# Design review of a minibinder against RstB2

The target was the RstB2 protein from Vibrio.

Target sequence: MKYVLFGGFESADISSKNGKAYEMGHISVGVAPRSWSNATGSGKGYGYEAKKMDIVKSEALSKKMDNTPFPVLAEVSIEPHPEDPTQNVIVDFEVISSVFDVVQKAKSN

Starting binder sequence: SEDFDERVFELLKKMIAKYGDKILEAGKNIDEPSAREEILKIIRDFVREEASDESEEEIEELIPFMMMVLLSALSNLFH

Predicted complex (target, then binder):
């Protein structure tokens, strides 16, 4: 699925609850406003939202994010979370385009 | 939403190809209200020119999205 990605965040900490190390992160994804209409009603979307989508942190994904000239248009790979399959997570993305081509020529394709 | 994000980027790339020098010059001072107003004017003028066959509602949806993406890109470029 193709999305605008604005940036990412990742962290590592130790749970005060059980003393275990844990890692978390997200990528901020652009969500288009939705408007709809049918025979009985309608809905109207307003504005633009940046939605945080969780990631499963990996060294490969962290390195890719570090080298990505956000904001970008990217093909995003989404899978159920391995520990909570009711949640979807971003596992990978492939940059399609960036806003400024001259700056973007130094990034990986 | 997938088509919308792609449409926004298509319009942004075309706009930068046409008005890139003005956009970059304004972007150096992007925290100033006058620079942001100039950017918004460029976006509005371009979208009305390029997407003249789209409804006014569609145009009004595109403009704030393009503004947010472009401001983010300018901030990252100059900071």
């Amino acid at each position: 699925m193709k999305y605008v990605l604005f940036g990412g965040f990742e962290s590592a900490d130790i749970s005060s609850k059980n003393g275990k190390a844990y890692e978390m992160g997200h990528i901020s994804v652009g969500v288009a406003p939705r408007s709809w209409s049918n025979a009985t009603g309608s809905g109207k979307g307003y504005g633009y939202e940046a939605k945080k989508m969780d990631i499963v942190k990996s060294e490969a994904l962290s390195k890719k994010m570090d080298n990505t000239p956000f904001p970008v248009l990217a093909e995003v790979s989404i899978e159920p979370h391995p520990e909570d399959p009711t949640q979807n997570v971003i596992v990978d993305f492939e940059v399609i385009s960036s806003v400024f081509d001259v700056v973007q020529k130094a990034k990986s394709n | 939403s997938e088509d919308f994000d792609e449409r926004v980027f298509e319009l942004l790339k075309k706009m930068i190809a046409k008005y890139g020098d003005k956009i970059l010059e304004a972007g150096k001072n992007i925290d100033e209200p006058s620079a942001r107003e100039e950017i918004l004017k460029i976006i509005r003028d371009f979208v009305r020119e390029e997407a003249s066959d789209e409804s006014e509602e569609e145009i009004e949806e595109l403009i704030p999205f393009m503004m947010m993406v472009l401001l983010s890109a300018l901030s990252n470029l100059f900071h």

All structures here were modeled, and every effect on binding is a prediction rather than a measurement.

## F4M and E6Q

The interaction made by the F4M, E6Q candidate was predicted to keep the strength of the starting design. Both swaps sat in binder helix 1. M4 reached target Y48, whereas F4 had no stable partner. Q6 stayed against target L73 but, lacking a charge, gave up the salt bridge to target K2. Either that bridge mattered little or the new contact offset its loss. The starting design remained the current lead.

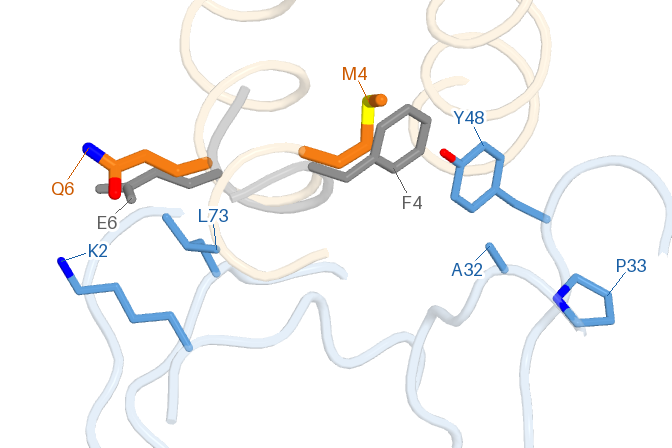
E6Q and F4M, with old side chains in gray, new ones in orange, and target K2, Y48 and L73 in blue. These views use one predicted model apiece and draw its polar contacts as dashes; the description keeps to bonds found in a majority of the models.

## L24Y, M68H and L74I

Put simply, L24Y, M68H and L74I made the modeled binder stick less tightly, and they were dropped. In helix 3, H68 kept the contact with target F6 and added a hydrogen bond to target Y48. However, binder L24 and L74 had both rested on target F100; Y24 moved to target K107, and I74 made no lasting contact. Reduced cover for the hydrophobic F100 ring may have outweighed the new bond.

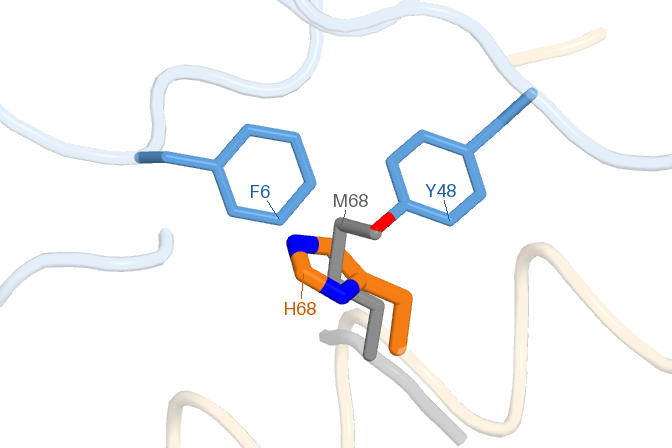
M68H beside target F6 and Y48.

## L74F and L77R

The L74F, L77R candidate was expected to keep the affinity of the current lead. Near the end of helix 3, both replacements lay against target F100, as the leucines had. Arginine has a hydrocarbon stem that can pack on a ring, which may explain why a charge was tolerated at position 77. Neither swap was adopted.

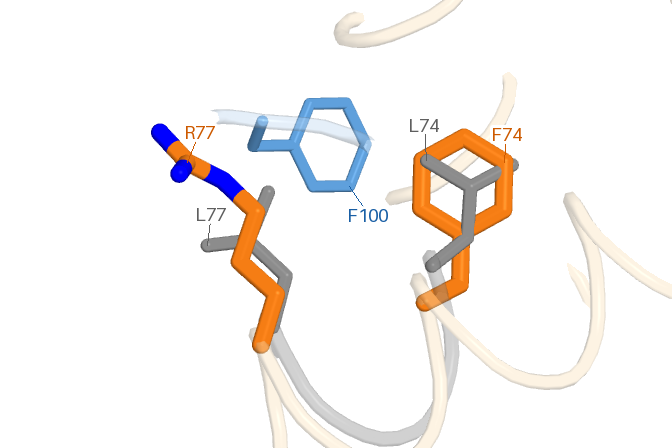
L77R and L74F around target F100, with the old binder laid onto the new pose.

## E6Y and F65Y

For E6Y with F65Y, the predicted binding outlook was negative, so the current lead stood. Binder Y6 still touched target L73 but could not form the salt bridge to target K2, while Y65 kept phenylalanine's partners, target V4 and Y48. Elsewhere, binder E2 left target M1, and binder D5 lost its contact with target Y3 and its hydrogen bond to the V4 backbone. The start of helix 1 seemed to have been disturbed, though either swap could have been responsible.

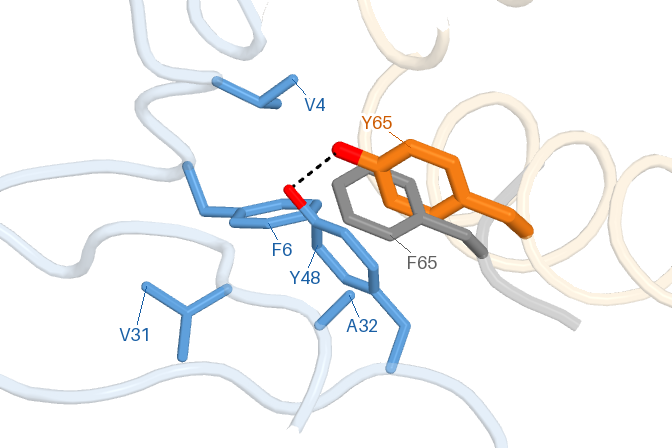
F65Y among target V4, F6 and Y48.

## L70V, S72M and L77F

With L70V, S72M and L77F, the computed interaction lost strength against the current lead. All three lay in helix 3. V70 lost leucine's faint contact with target V99 and F100, M72 met target F6 and P71 as serine had, and F77 stayed on target F100. These modest differences did not explain the decline, although methionine may have been too bulky for the serine's site. The set was discarded.

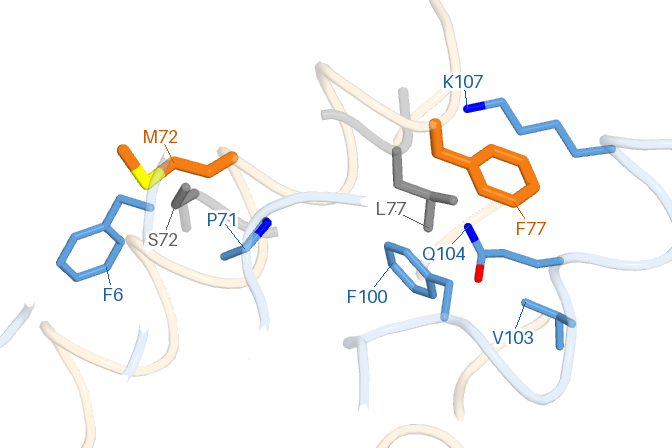
S72M and L77F with target F6, P71 and F100.

## F9M and P64S

In short, F9M and P64S were predicted to make the binder stick more tightly. In helix 1, F9 had touched target V4, V72, L73, S97, S98 and V99; M9 kept only V72, L73 and V99. In helix 3, S64 grazed target G47, where proline had made no consistent contact. Flexible methionine may have fitted the hydrophobic patch more comfortably, or removing proline may have relaxed the helix. The pair was carried forward as the current lead.

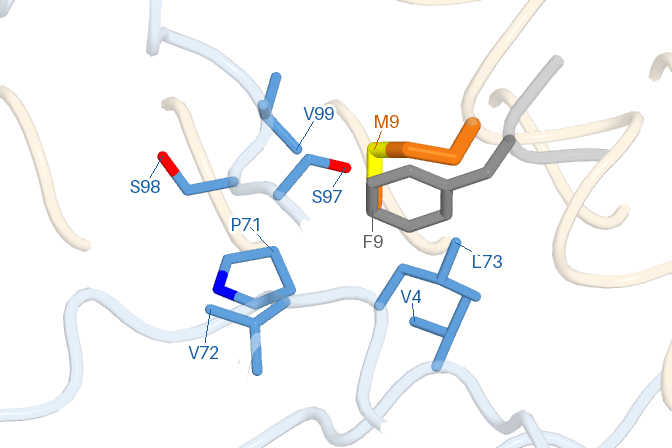
F9M against target V4, V72, L73 and V99.

## D5W, L70M and L74F

The D5W, L70M, L74F candidate was predicted to lose a great deal of affinity and was set aside. It could not be placed reliably on the target, so its contacts were unknown. Binder D5 had lain against target Y3 and V4 and hydrogen-bonded to the V4 backbone, and tryptophan may have been too large there. L74F had appeared earlier in a neutral pair, which cast more suspicion on D5W or L70M.

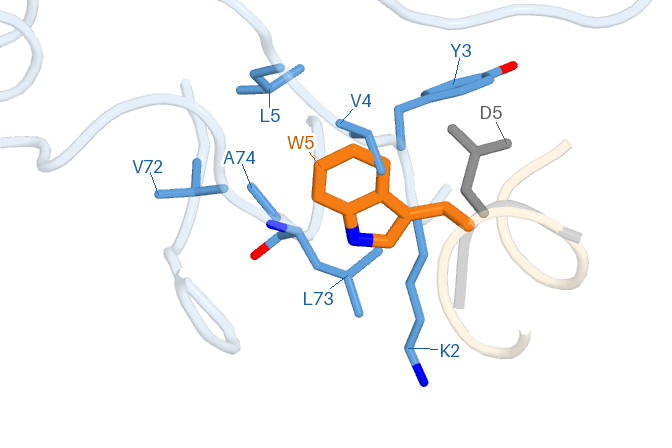
D5W laid onto the earlier design's pose, near target K2, Y3 and V4.

## K13Q and E61Q

The modeled binding outlook for K13Q with E61Q was neutral. In helix 1, position 13 exchanged a salt bridge with target D101 for a hydrogen bond to the backbone of target S98. In helix 3, position 61 shifted from target Y48 to G47. These polar positions appeared able to change partners at little net cost, and the current lead was unchanged.

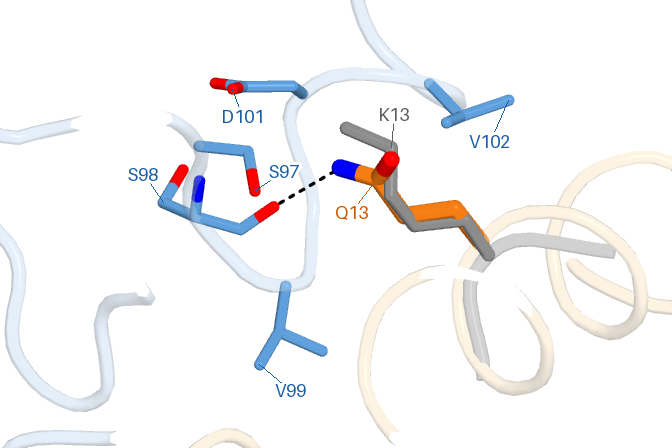
K13Q near target S98 and D101.

## D5N, M68V and A73F

The predicted interaction of the D5N, M68V, A73F candidate was weaker than that of the current lead. N5 hydrogen-bonded to the backbone of target K2 instead of V4. Binder M68 had spanned target F6, Y48 and E49, but the shorter valine reached only F6. F73 added target V103, while binder I16 lost target V99 and F100. Shorter reach at 68 and crowding at 73 were both plausible causes, and none of the swaps was kept.

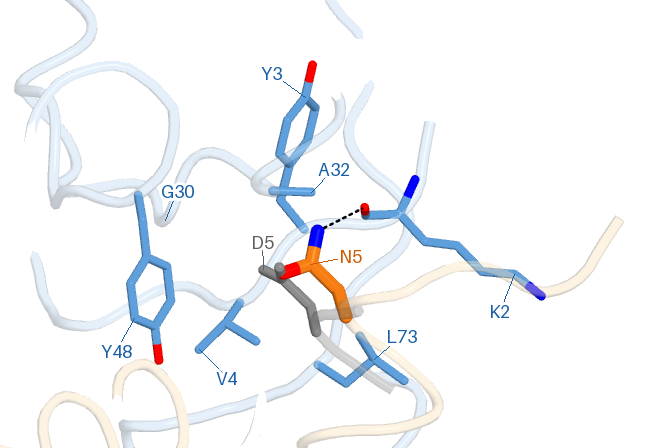
D5N alongside target K2, Y3 and V4.

## F4I and D5P

Put simply, F4I and D5P made the binder hold the target more tightly in the prediction, and this candidate became the current lead. I4 only brushed target Y48, on which F4 had packed. P5 sat against target K2 and Y3 without aspartate's hydrogen bond to the V4 backbone, and binder E2 left target M1 and K2. The contacts did not account for the gain. Proline is often accommodated near the start of a helix and may have steadied helix 1, but neither swap was tested alone.

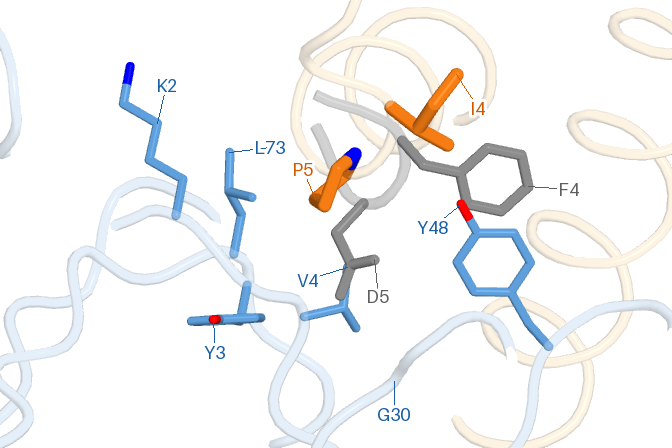
D5P and F4I near target K2, Y3, V4 and Y48.

## I16V, L24W and A73Y

The I16V, L24W, A73Y candidate was expected to lose affinity and was not pursued. Binder I16 and L24 had both covered target F100 from helix 1. Their replacements left it, V16 for target V103 and A106, and W24 for target V103 and K107. Y73 kept alanine's partners and also reached target V103. Contacts farther along the target chain were apparently a poor substitute for enclosing F100.

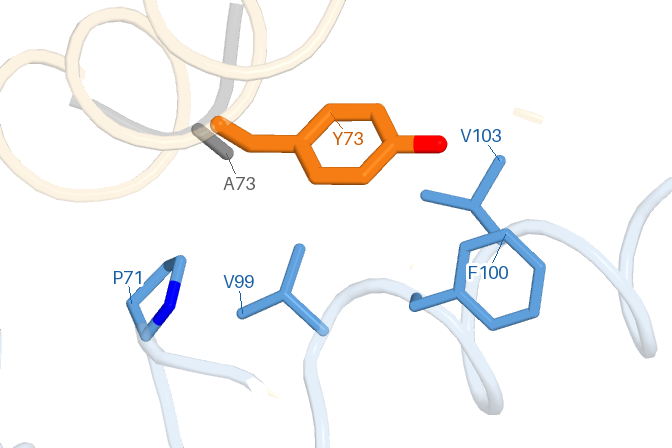
A73Y with target P71, V99, F100 and V103.

## I4D, I16V and L74R

For I4D, I16V and L74R, the computed binding outlook was strongly negative, and the current lead was retained. No dependable bound arrangement emerged. Binder I4 had been near target Y48, I16 on target V99 and F100, and L74 on target F100. Shortening one of these hydrophobic side chains and charging the others could have harmed either the interface or the binder's own fold.

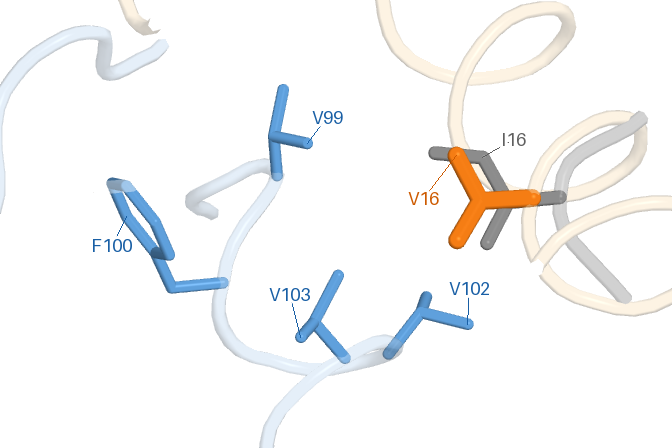
I16V next to target V99, F100, V102 and V103.

## F65Y and V69Y

With F65Y and V69Y, the interaction was predicted to lose much of its strength, and the pair was rejected. The model gave no trustworthy placement. In the current lead, binder F65 touched target V4, F6, G30 and Y48, and binder V69 sat among target V4, F6 and P71. This largely nonpolar patch may have had little room for added bulk or hydroxyl groups.

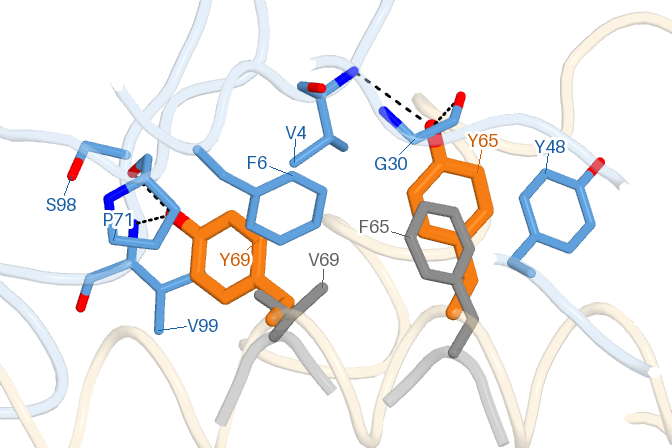
V69Y and F65Y with target V4, F6, Y48 and P71.

## A73Y and N76W

In plain terms, A73Y and N76W made the modeled binder stick far less tightly. Y73 retained target P71, V99 and F100. W76 packed against target F70 and F100, and its hydrogen bond went to the target backbone at F6 rather than F70. Meanwhile, binder I16 and L24 both lost target F100, suggesting that the large rings on helix 3 displaced helix 1 from it. Both swaps were abandoned.

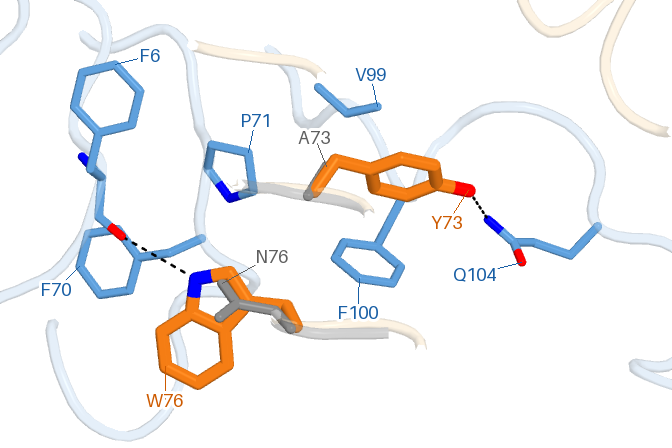
A73Y and N76W among target F6, F70, P71 and F100.

## I4Y and S72M

The I4Y, S72M candidate was predicted to suffer a large loss of affinity and went no further. Y4 made fuller contact with target Y48, but M72 held only target F6, where serine had also touched P71. Binder E61 lost target Y48, and binder M68 lost target E49. S72M had now appeared in two unfavorable sets, consistent with a need for a small residue there, though it was never isolated.

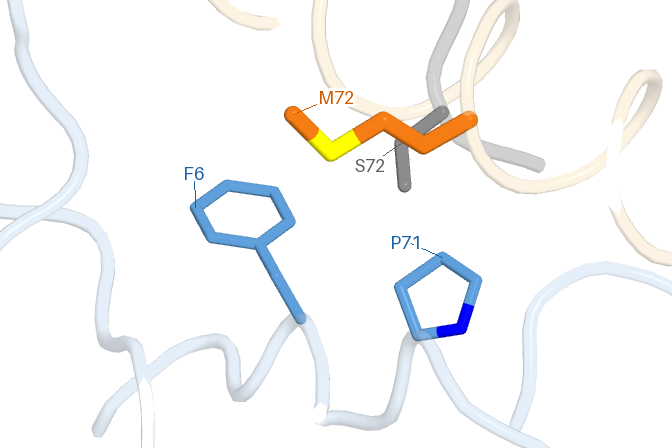
S72M beside target F6 and P71.

## P5N, F65I and M68K

The predicted binding outlook for P5N, F65I and M68K was negative, leaving the current lead in place. N5 gained hydrogen bonds to target Y48 and the target K2 backbone. Yet I65 and K68 each retained only target Y48, and both let go of target F6. The added polar bonds apparently did not repay the loss of proline or of nonpolar packing from helix 3.

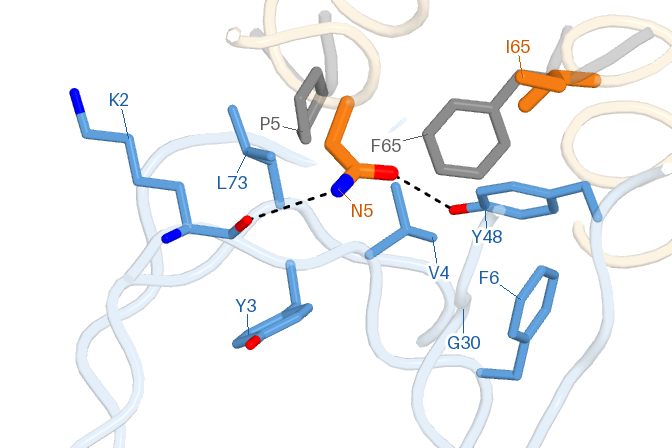
P5N and F65I near target K2, V4, F6 and Y48.

## E61Q, F65L and L77K

The interaction made by the E61Q, F65L, L77K candidate gained predicted strength, and it became the current lead. Q61 stayed on target Y48 without glutamate's hydrogen bond, L65 kept only Y48, and K77 still lay on target F100. Nearby, binder S64 formed a hydrogen bond to the target Y48 backbone, and binder M68 reached target A50. Helix 3 may have settled closer to this stretch. A smaller residue at 65 was not a sufficient explanation, since F65I had been part of an unfavorable set.

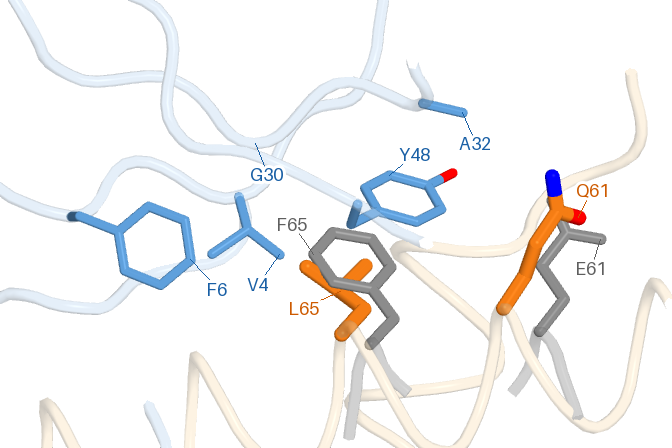
F65L and E61Q with target V4, F6 and Y48.

## K13H, V69F and L70K

Put simply, K13H, V69F and L70K were predicted to make the binder stick much less tightly, and they were not kept. H13 remained marginal, near target S97. F69 left target F6 and extended to target V72 and V99, while K70 lost leucine's slight contact with V99. Binder M9 lost target V99, and binder I16 and L24 lost target F100. The larger ring may have wedged helix 1 away, or lysine may have upset the binder's internal packing.

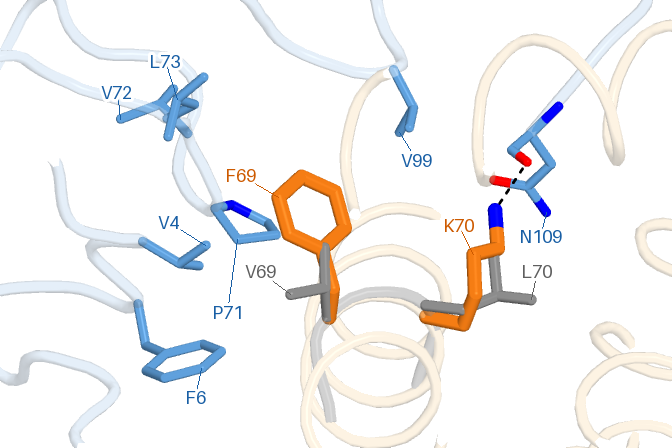
V69F and L70K among target V4, F6, P71, V72 and V99.

## The final design

The best design combined F4I, D5P, F9M, E61Q, P64S, F65L and L77K. It was predicted to bind far better than the starting design, and its interface was modeled with confidence.

Final binder sequence: SEDIPERVMELLKKMIAKYGDKILEAGKNIDEPSAREEILKIIRDFVREEASDESEEEIEQLISLMMMVLLSALSNKFH

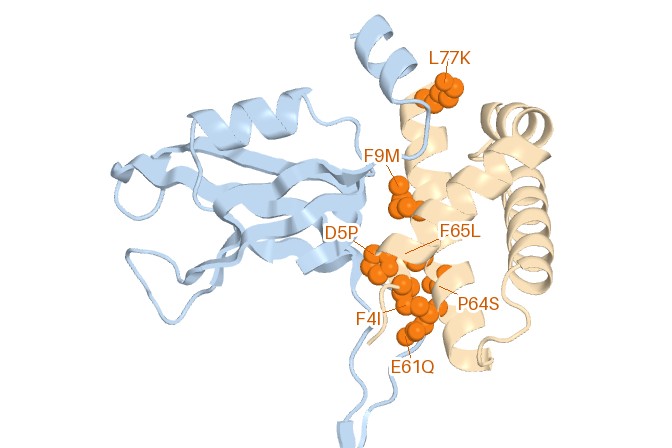
The final complex, with the target in pale blue, the binder in pale orange, and side chains that differ from the start as orange spheres.

## What the predictions favored against RstB2

The predictions favored a mostly hydrophobic interface built from small or flexible side chains. On binder helix 3, V69, S72 and A73 together covered target V4, F6, P71, V99 and F100, and every candidate that enlarged one of them fared worse. A long, nonpolar M68 spanned target F6 and Y48 through A50, with binder Q61 and L65 also on Y48. The small polar residues S64 and N76 supplied hydrogen bonds to the target backbone at Y48 and F70.

On helix 1, the favored combination placed I4 on target Y48, P5 on target Y3, and M9 on target L73, S98 and V99. Aliphatic I16 and L24 covered target F100, and predicted binding fell whenever either lost that contact. Binder position 77 accepted long, positively charged side chains, and the salt bridges from binder E6 and K13 each appeared dispensable.

The predictions argued against bulk at binder positions 69, 72, 73 and 76, tyrosine at 65, and replacing L70 or M68. Large aromatic residues often added contacts without improving predicted binding. Because every candidate combined swaps, these preferences for individual positions remain inferences.